# Reading changes at a minibinder interface with a MaoC-like protein

The target is a MaoC-like domain-containing protein from Actinomycetes, and the sequence shown may be one domain of it. Its binding site combines nonpolar side chains on several helices with strands, loops and a few arginines.

Target sequence: MKTVELPGSPSLPKVFARAVASSRGRDGKGGLPDLQVVRRGVPIDTGALADYDHVCGYALRDAVPATYLHNLVFPLQVTLFADKSYPYPLVGSVHLDNTLTQHRPVRIGEELDLATWATNARPHKRGVQVDVVSRAHVGDELVWEGLATYLYRGQRVDGSVSEQPAGADAVDGPGMVWRLPANLGRRFAAVSGDVNPIHLNSITAKAMGFPTTIVHGMWSQARMLAAIENRLPAAFVAMASFRRPVLIPGTVRFVARRQGSDWVLALRDNSKGTVLVRGEVSPIS

The minibinder has 63 residues, arranged as two helices and a short C-terminal tail.

Starting binder: MSEAEEFFKILLEYFEIAEAYVKADSSGDFSEEEKKKIKKLFKEILKKLQKHRKEFKKYLFFF

In silico complex, binder last:
């Protein structure tokens, strides 16, 4: 396995521009590279963490939210997509699902070794699905894992489209109404570095074919976990399925229910009830 | 310079200005003068992107 080691925090604007530039002519040839991107000795910047927690609705604590660790690996993912060997274009890609595994809370003062790679290219009804795997270690201890599933629309790979899993209905019922301000995309972009124009204002979102600005899927997952933060066990698996864009400004209804030892979560359009994001949390051990 | 090369240059400039814009919008690290400058640059780069709307739609992505 080839390793690309990052010496520090990369400039996301530069890495994004390389990923976009590298997208030209990508058609899946050669398959996924045997390549990982790593960054070692990553500290927790308490100012950055506090800003992230504020935007996502987390309490200020010495424990780091699992979604913040995704925020730390995201530049490695974009570096992977920018690598010349990566066969699929960033342009037109869709973040379908995101699964976070927290084996234990990470504390302020700990240093992380981060790694990410792509695997499991497989057909989808609308293109190719790829799993982007990330891991965080403190020393030799695996503390966190991420699994981001991306769809590369219009791409092809050998194999049969798998049957869609049954029973993926989102929870419904009474819930809390959240008002999402117009600037939410800019606020999350400032703490995540994801400045995709669809998140920043209505002008650029409309140019992309959306009715208005859409918020980042990763903000939605973070906000949903923040809403049940005091109920989360020390070790858990959290999943989100990004079904439809969450428009801003707007209102959504957050529904959360215990189901055995699990939580089932949903963000629904407040007026129509349409499922926007589906979530689950399951304890480990 | 080809249309595609010009668009890539504009897109790179967009990402650099957008990072500054969102940080200036949410941070006290910038003077009011710097914030006005950055906001003006952001509006200018958005106009350039709108002029290349066809190419811009090709580069739509989600995270």
């Amino acid at each position: 396995m080839k390793t690309v080691e990052l010496p520090g925090s990369p400039s996301l604007p530069k890495v994004f521009a390389r990923a976009v530039a590298s997208s030209r002519g990508r058609d899946g040839k050669g398959g996924l590279p045997d390549l990982q991107v790593v960054r070692r000795g990553v500290p927790i910047d308490t100012g950055a963490l506090a800003d992230y927690d504020h935007v996502c609705g987390y309490a200020l604590r010495d424990a780091v939210p699992a979604t913040y660790l995704h925020n730390l690996v995201f530049p490695l993912q974009v570096t992977l997509f920018a690598d010349k060997s990566y066969p699929y274009p960033l342009v037109g890609s869709v973040h379908l699902d995101n699964t976070l595994t927290q084996h234990r809370p990470v504390r302020i003062g700990e240093e992380l070794d981060l790694a990410t790679w792509a695997t499991n290219a497989r057909p989808h009804k609308r293109g190719v699905q790829v799993d982007v795997v990330s891991r965080a270690h403190v020393g030799d201890e695996l503390v966190w894992e991420g699994l981001a599933t991306y769809l590369y629309r219009g791409q092809r790979v050998d194999g049969s489209v798998s049957e869609q899993p049954a029973g993926a209905d989102a929870v419904d019922g009474p819930g809390m109404v959240w008002r999402l301000p117009a600037n939410l995309g800019r606020r999350f972009a400032a703490v995540s570095g994801d400045v995709n124009p669809i998140h920043l204002n209505s002008i650029t979102a409309k140019a992309m074919g959306f009715p208005t600005t859409i918020v980042h899927g990763m903000w939605s997952q973070a906000r949903m976990l923040a809403a049940i933060e005091n109920r989360l066990p020390a070790a858990f698996v959290a999943m989100a399925s990004f079904r439809r864009p969450v428009l801003i400004p707007g209102t959504v209804r957050f529904v959360a229910r215990r189901q055995g030892s699990d939580w089932v979560l949903a963000l629904r359009d407040n007026s129509k009830g349409t499922v926007l994001v589906r979530g689950e949390v399951s304890p480990i051990s | 310079m080809s249309e595609a090369e010009e668009f890539f240059k504009i897109l790179l400039e967009y990402f650099e200005i957008a990072e500054a814009y969102v940080k200036a919008d949410s941070s006290g690290d910038f003077s009011e003068e710097e914030k006005k400058k950055i906001k003006k640059l952001f509006k200018e780069i958005l106009k350039k992107l709108q002029k290349h709307r066809k190419e811009f739609k090709k580069y739509l992505f989600f995270f």

Structures and outcomes here are computed rather than measured, with each effect on binding read from how a structure prediction model rates the variant's interface. Each variant is compared with its parent, the best design up to that point.

At the start, the binder's first helix lies against target residues including A17, V20, V195 and R186. Its second helix meets target L200, T204, A207 and M208, and its tail reaches target N196.

## F to I at positions 62 and 63

Two isoleucines at the end of the tail are predicted to leave binding about the same. Binder F62 only grazes the target, whereas I62 makes a backbone hydrogen bond with target S93 and touches I198 and F210. Binder position 63 gains contacts with target F74, L90 and Y150. These additions bring no clear advantage, and the parent stays.

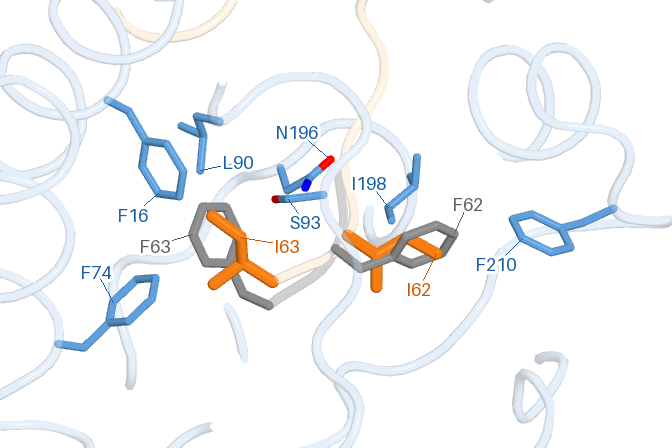
F to I at positions 62 and 63 near target F74, L90, S93 and F210, with old side chains gray, new ones orange and target residues blue. Only one of the repeated predictions is pictured each time, with dashes for its possible hydrogen bonds; the text counts only contacts that most of the models share.

## F to N at position 61

Asparagine here makes little difference to predicted binding. Binder F61 rests against target N196, while the smaller, polar N61 finds no lasting partner. The ring seems to contribute little at this stage, and the change is not kept.

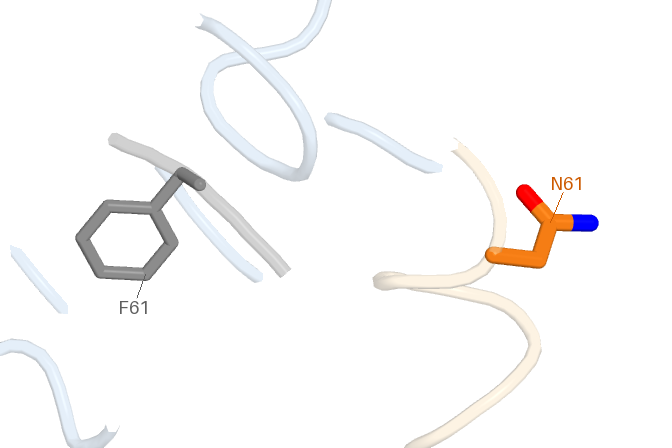
F to N at position 61, with the old binder laid onto the new pose and no target residue close enough to draw.

## E to D at position 5 and L to I at position 12

Predicted binding holds steady with these conservative changes. Binder D5 forms a salt bridge with target R24, which E5 hardly reaches, and binder I12 meets target A17 just as L12 does. An exposed salt bridge may add little because water competes for both charges. The parent is retained.

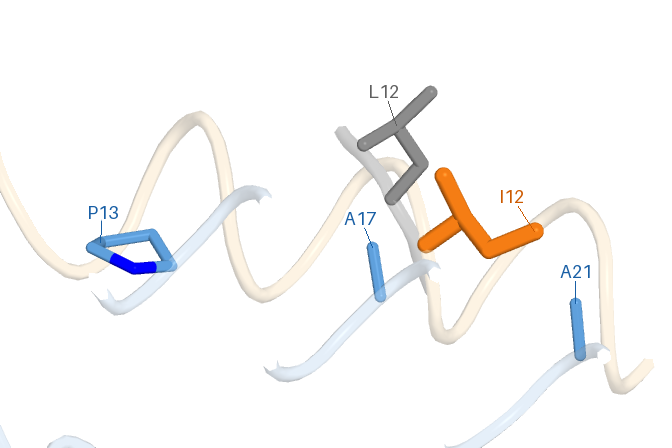
L to I at position 12, beside target P13, A17 and A21.

## F to I at position 62

On its own, this change has essentially no predicted effect on binding. Both side chains merely brush target V94 and N196, and the backbone bond seen with two isoleucines is absent. The tail's placement apparently depends on more than this residue. The starting design remains the parent.

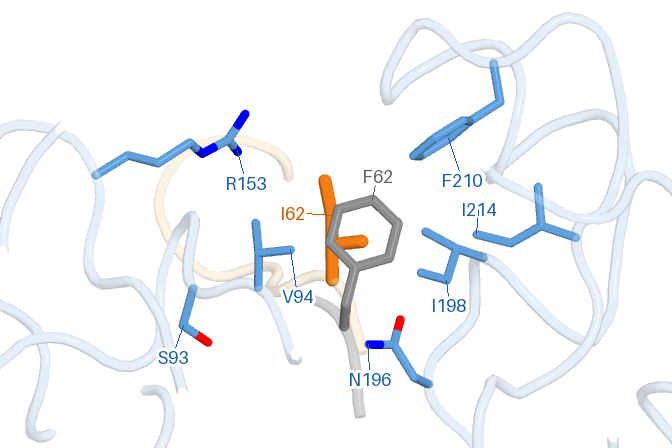
F to I at position 62, near target V94, R153 and N196.

## Y to E at position 14, Y to W at position 21 and F to L at position 56

This combination is predicted to impair binding severely and is discarded. In the parent, binder Y14 hydrogen bonds to the backbone of target V195 and lies against P197. Binder Y21 meets target R186, and binder F56 covers target A207 and M208. The variant cannot be placed reliably, so its contacts are unknown. A charge replacing the ring at position 14 could be costly, but no single change can be blamed.

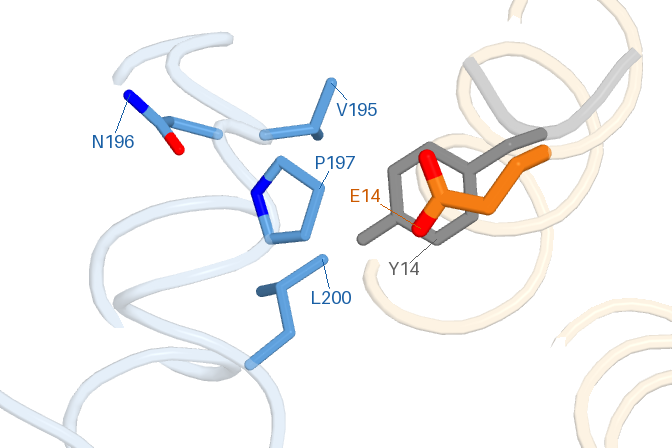
Y to E at position 14, with target V195, P197 and L200.

## F to Y at position 8

Tyrosine is predicted to improve binding, and this variant becomes the parent. The ring moves from target V20 and R24 to A17, R18 and A21, while binder F61 picks up target V20. Tyrosine keeps the aromatic surface and adds a polar tip, which may suit a helix that mixes small nonpolar residues with arginines.

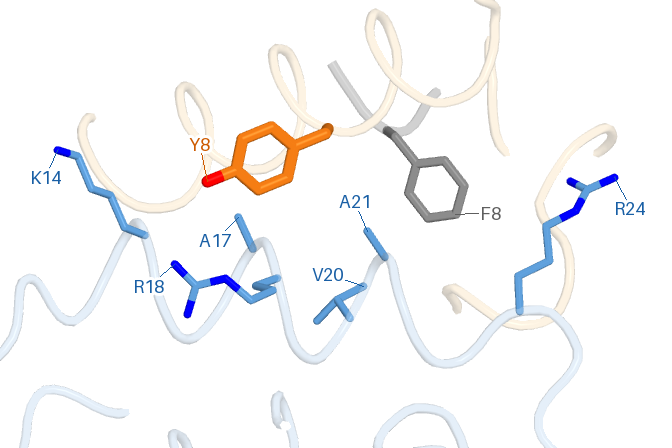
F to Y at position 8, alongside target A17, R18, V20, A21 and R24.

## D to S at position 25, Y to N at position 59 and F to V at position 62

Together these changes leave predicted binding near the parent's level, and none is kept. Binder S25 loses the salt bridge to target R186, and binder N59 gives up most of the tyrosine's contact with target V20 and V91. Binder V62, meanwhile, adds a backbone hydrogen bond to target S93. Gains and losses may cancel.

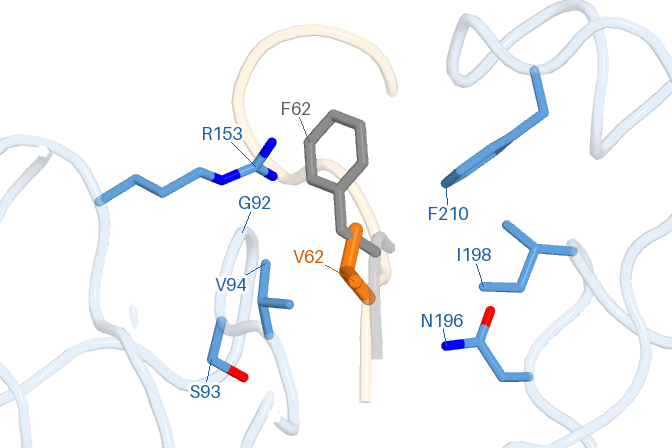
F to V at position 62, near target G92, S93 and V94.

## L to F at position 12 and F to I at position 61

The pair is predicted to impair binding, so the parent stands. Binder position 12 trades target P13 and K14 for A17. Binder F61, which now touches target V20, N196 and P197, gives way to an isoleucine that meets R153 instead. Losing a well-seated ring is a plausible cause, though the added bulk at position 12 could also matter.

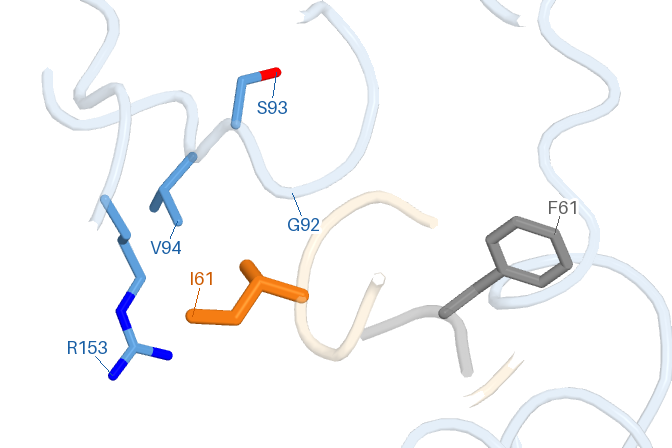
F to I at position 61 near target S93 and R153, with the old binder laid onto the new pose.

## Q to M at position 50 and F to I at position 63

Predicted binding improves, and both changes carry forward. Binder Q50 only skims target A207, whereas M50 settles against I203 and A207, a nonpolar patch suited to methionine. Binder I63 keeps target L90 but loses the ring's contacts with F16, F74 and Y150. The methionine offers the easier explanation, although its effect is not isolated.

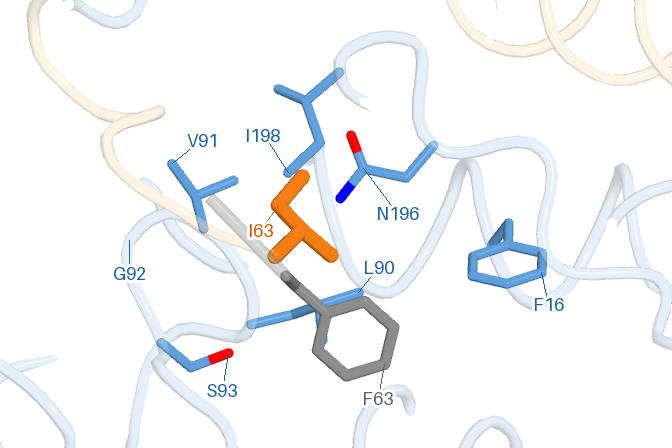
F to I at position 63, near target F16, L90 and S93.

## S to V at position 26, L to A at position 60 and I to F at position 63

These changes are predicted to impair binding and are dropped. Binder V26 makes firmer contact with target R187 and A190, and binder F63 reaches the target's aromatic cluster of F16, F74, F81 and Y150. However, binder A60 largely lets go of target M208, and binder F61 loses target G92. The contacts do not reveal which change is responsible.

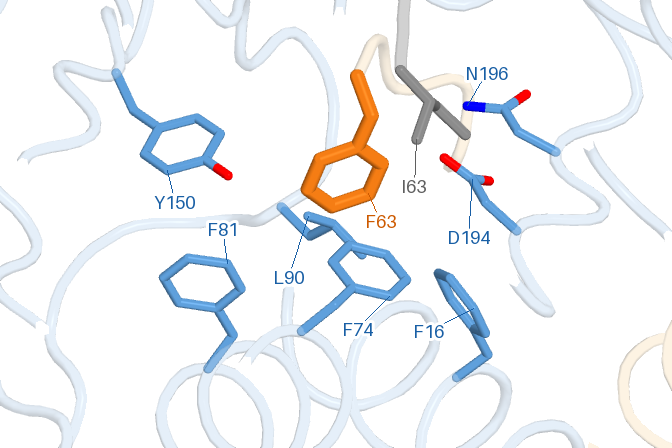
I to F at position 63 among target F16, F74, F81 and Y150, with the old binder laid onto the new pose.

## V to M at position 22 and D to Y at position 25

Enlarging both residues is predicted to impair binding sharply. Binder M22 lacks the valine's contacts with target R186 and L200, though it reaches V195. Binder Y25 forfeits the salt bridge to target R186 and finds no replacement. Both changes thus withdraw from the same arginine, which may explain the loss. Neither is kept.

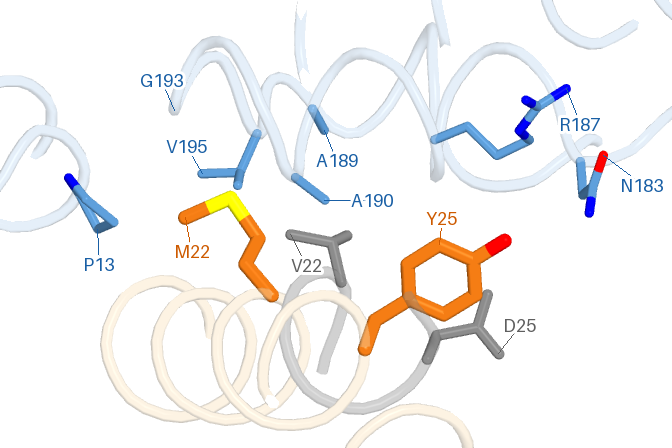
V to M at position 22 and D to Y at position 25, near target A189, A190 and V195.

## E to M at position 19, Y to N at position 59 and L to A at position 60

This trio is predicted to improve binding and gives the next parent. Binder position 19 shifts from target P13 to G193 and V195, where an uncharged side chain seems a natural fit. Binder N59 exchanges the tyrosine's contacts with target R24 and V91 for a backbone-to-backbone hydrogen bond with G92. Binder A60 loosens contact with target M208. Smaller side chains may let the main chain approach more closely, but the credit belongs to the set.

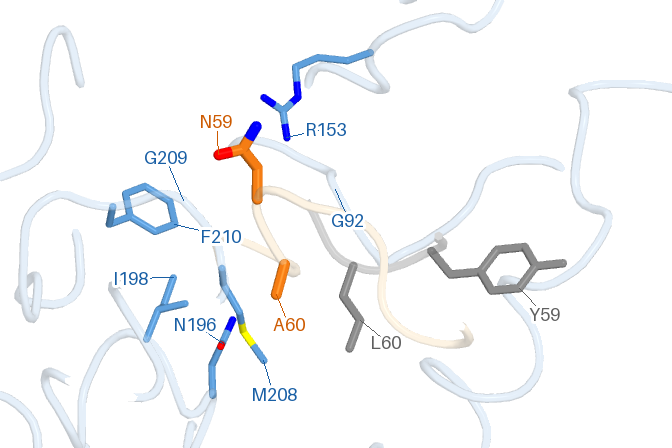
Y to N at position 59 and L to A at position 60 near target G92 and M208, with the old binder laid onto the new pose.

## V to M at position 22 and N to Y at position 59

A large loss of binding is predicted, and the parent stays. Binder M22 loses target V195 and L200, while binder Y59 regains target R24 and V91 at the expense of the backbone bond with G92. Methionine may be too long for the valine's seat, although the missing hydrogen bond could contribute too.

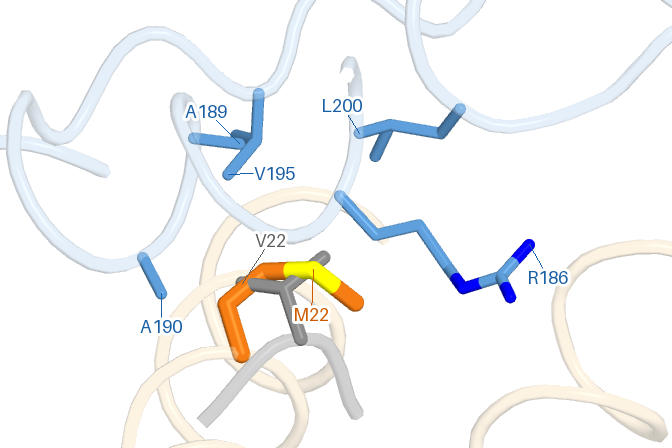
V to M at position 22, among target R186, A189, A190, V195 and L200.

## L to M at position 49 and F to V at position 62

The two changes are predicted to improve binding, and both are adopted. Binder L49 has no stable partner, but M49 reaches target P197, T204 and A207. Binder V62 keeps the backbone bond with target S93, adds one with H95 and nestles against V94, I198 and F210. Valine favors an extended backbone, which may help the tail pair with the target strand in this parent.

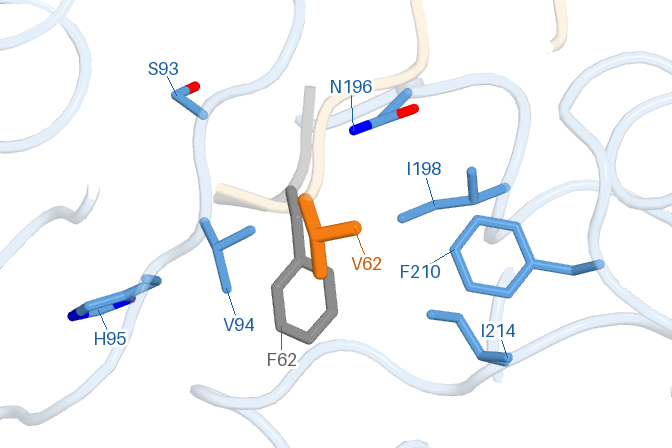
F to V at position 62, beside target S93, V94, H95, I198 and F210.

## S to V at position 26 and L to A at position 46

With this pair, predicted binding improves and the variant becomes the parent. Binder S26 scarcely meets target A190, whereas V26 leans on R186 and R187, whose side chains have nonpolar stems. Binder A46 keeps target I203 but releases T204. Nearby, binder F42 gains target N201 and binder M49 gains target M208, suggesting that the second helix settles differently.

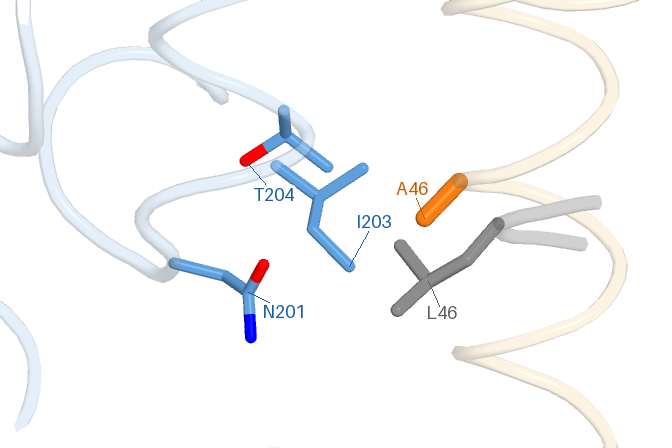
L to A at position 46, near target N201, I203 and T204.

## R to I at position 53 and V to I at position 62

These isoleucines are predicted to impair binding greatly, and they are rejected. Binder position 53 loses target A207. Binder I62 has no lasting contact, so the valine's backbone bonds with target S93 and H95 disappear, and the binder's pose shifts. Since isoleucine at position 62 is tolerated in the starting design, the cause may be a tighter fit around the paired tail, the loss of binder R53, or both.

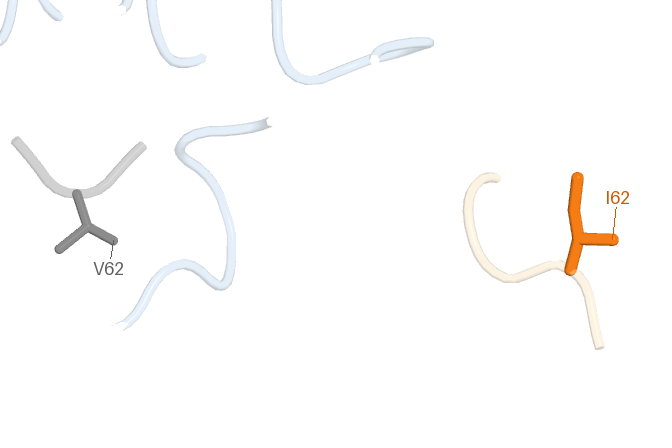
V to I at position 62, with the old binder laid onto the new pose and no target residue near enough to show.

## F to W at position 15 and V to M at position 22

The bulkier pair is predicted to impair binding and is not carried forward. Binder W15 keeps target F16 and V195 but trades A17 and V20 for P13, N196 and P197. Binder M22 again loses target L200. Every variant with this methionine fares worse than its parent, which suggests a poor fit, though it never appears alone.

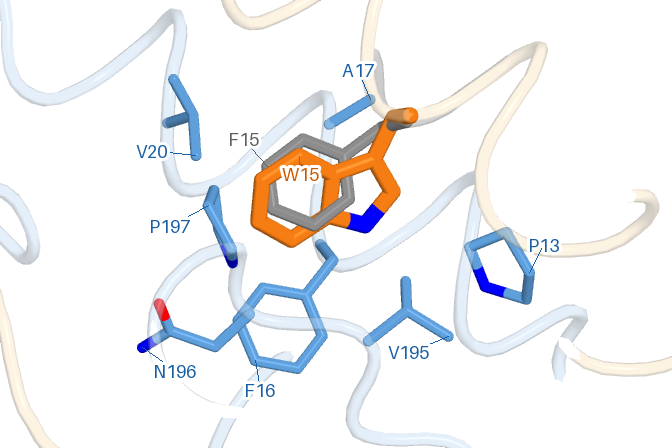
F to W at position 15, among target F16, A17, V20, V195 and P197.

## The final design and what this target favors

The best design carries Y8, M19, V26, A46, M49, M50, N59, A60, V62 and I63. It is predicted to bind far better than the starting design, and its interface is modelled with confidence.

Final binder: MSEAEEFYKILLEYFEIAMAYVKADVSGDFSEEEKKKIKKLFKEIAKKMMKHRKEFKKNAFVI

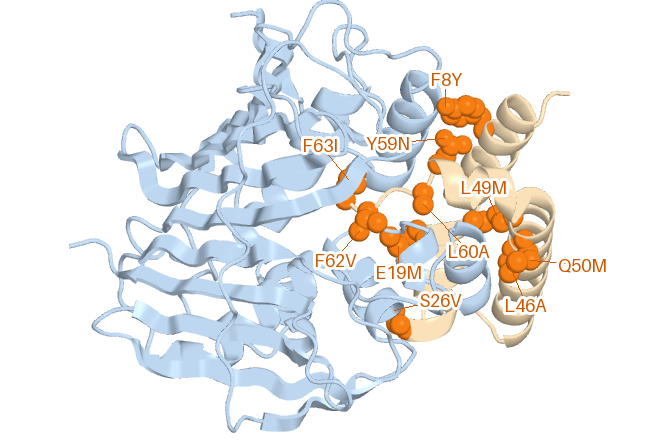
The final complex, with the target pale blue, the binder pale orange and side chains that differ from the start shown as orange spheres.

On the binder's first helix, the predictions favor aromatic residues followed by compact ones. Binder Y8, the only improvement isolated by a single change, ends up against target V20, S23 and R24. Binder Y14, F15 and M19 gather around target V195, with the tyrosine hydrogen bonded to its backbone. Target R186 is met by binder Y21, valines at positions 22 and 26, and a salt bridge from binder D25.

On the second helix, the favored designs offer nonpolar side chains of suitable reach: a small alanine at position 46 against target I203, and flexible methionines at positions 49 and 50 around target T204, A207 and M208. Toward the tail, they rely on backbone pairing, joining binder N59 and A60 to target G92, and binder V62 to target S93 and H95. Binder F61 and I63 add hydrophobic contacts around target F16 and L90.

The predictions argue against combinations that enlarge binder positions 15 or 22, put a charge in place of Y14, remove F61 once it is seated, or disturb R53 and the paired tail. These cautions come from grouped changes, so each is provisional. Overall, the predictions favor nonpolar side chains sized to their patches, with the tail's backbone lying along the target strand.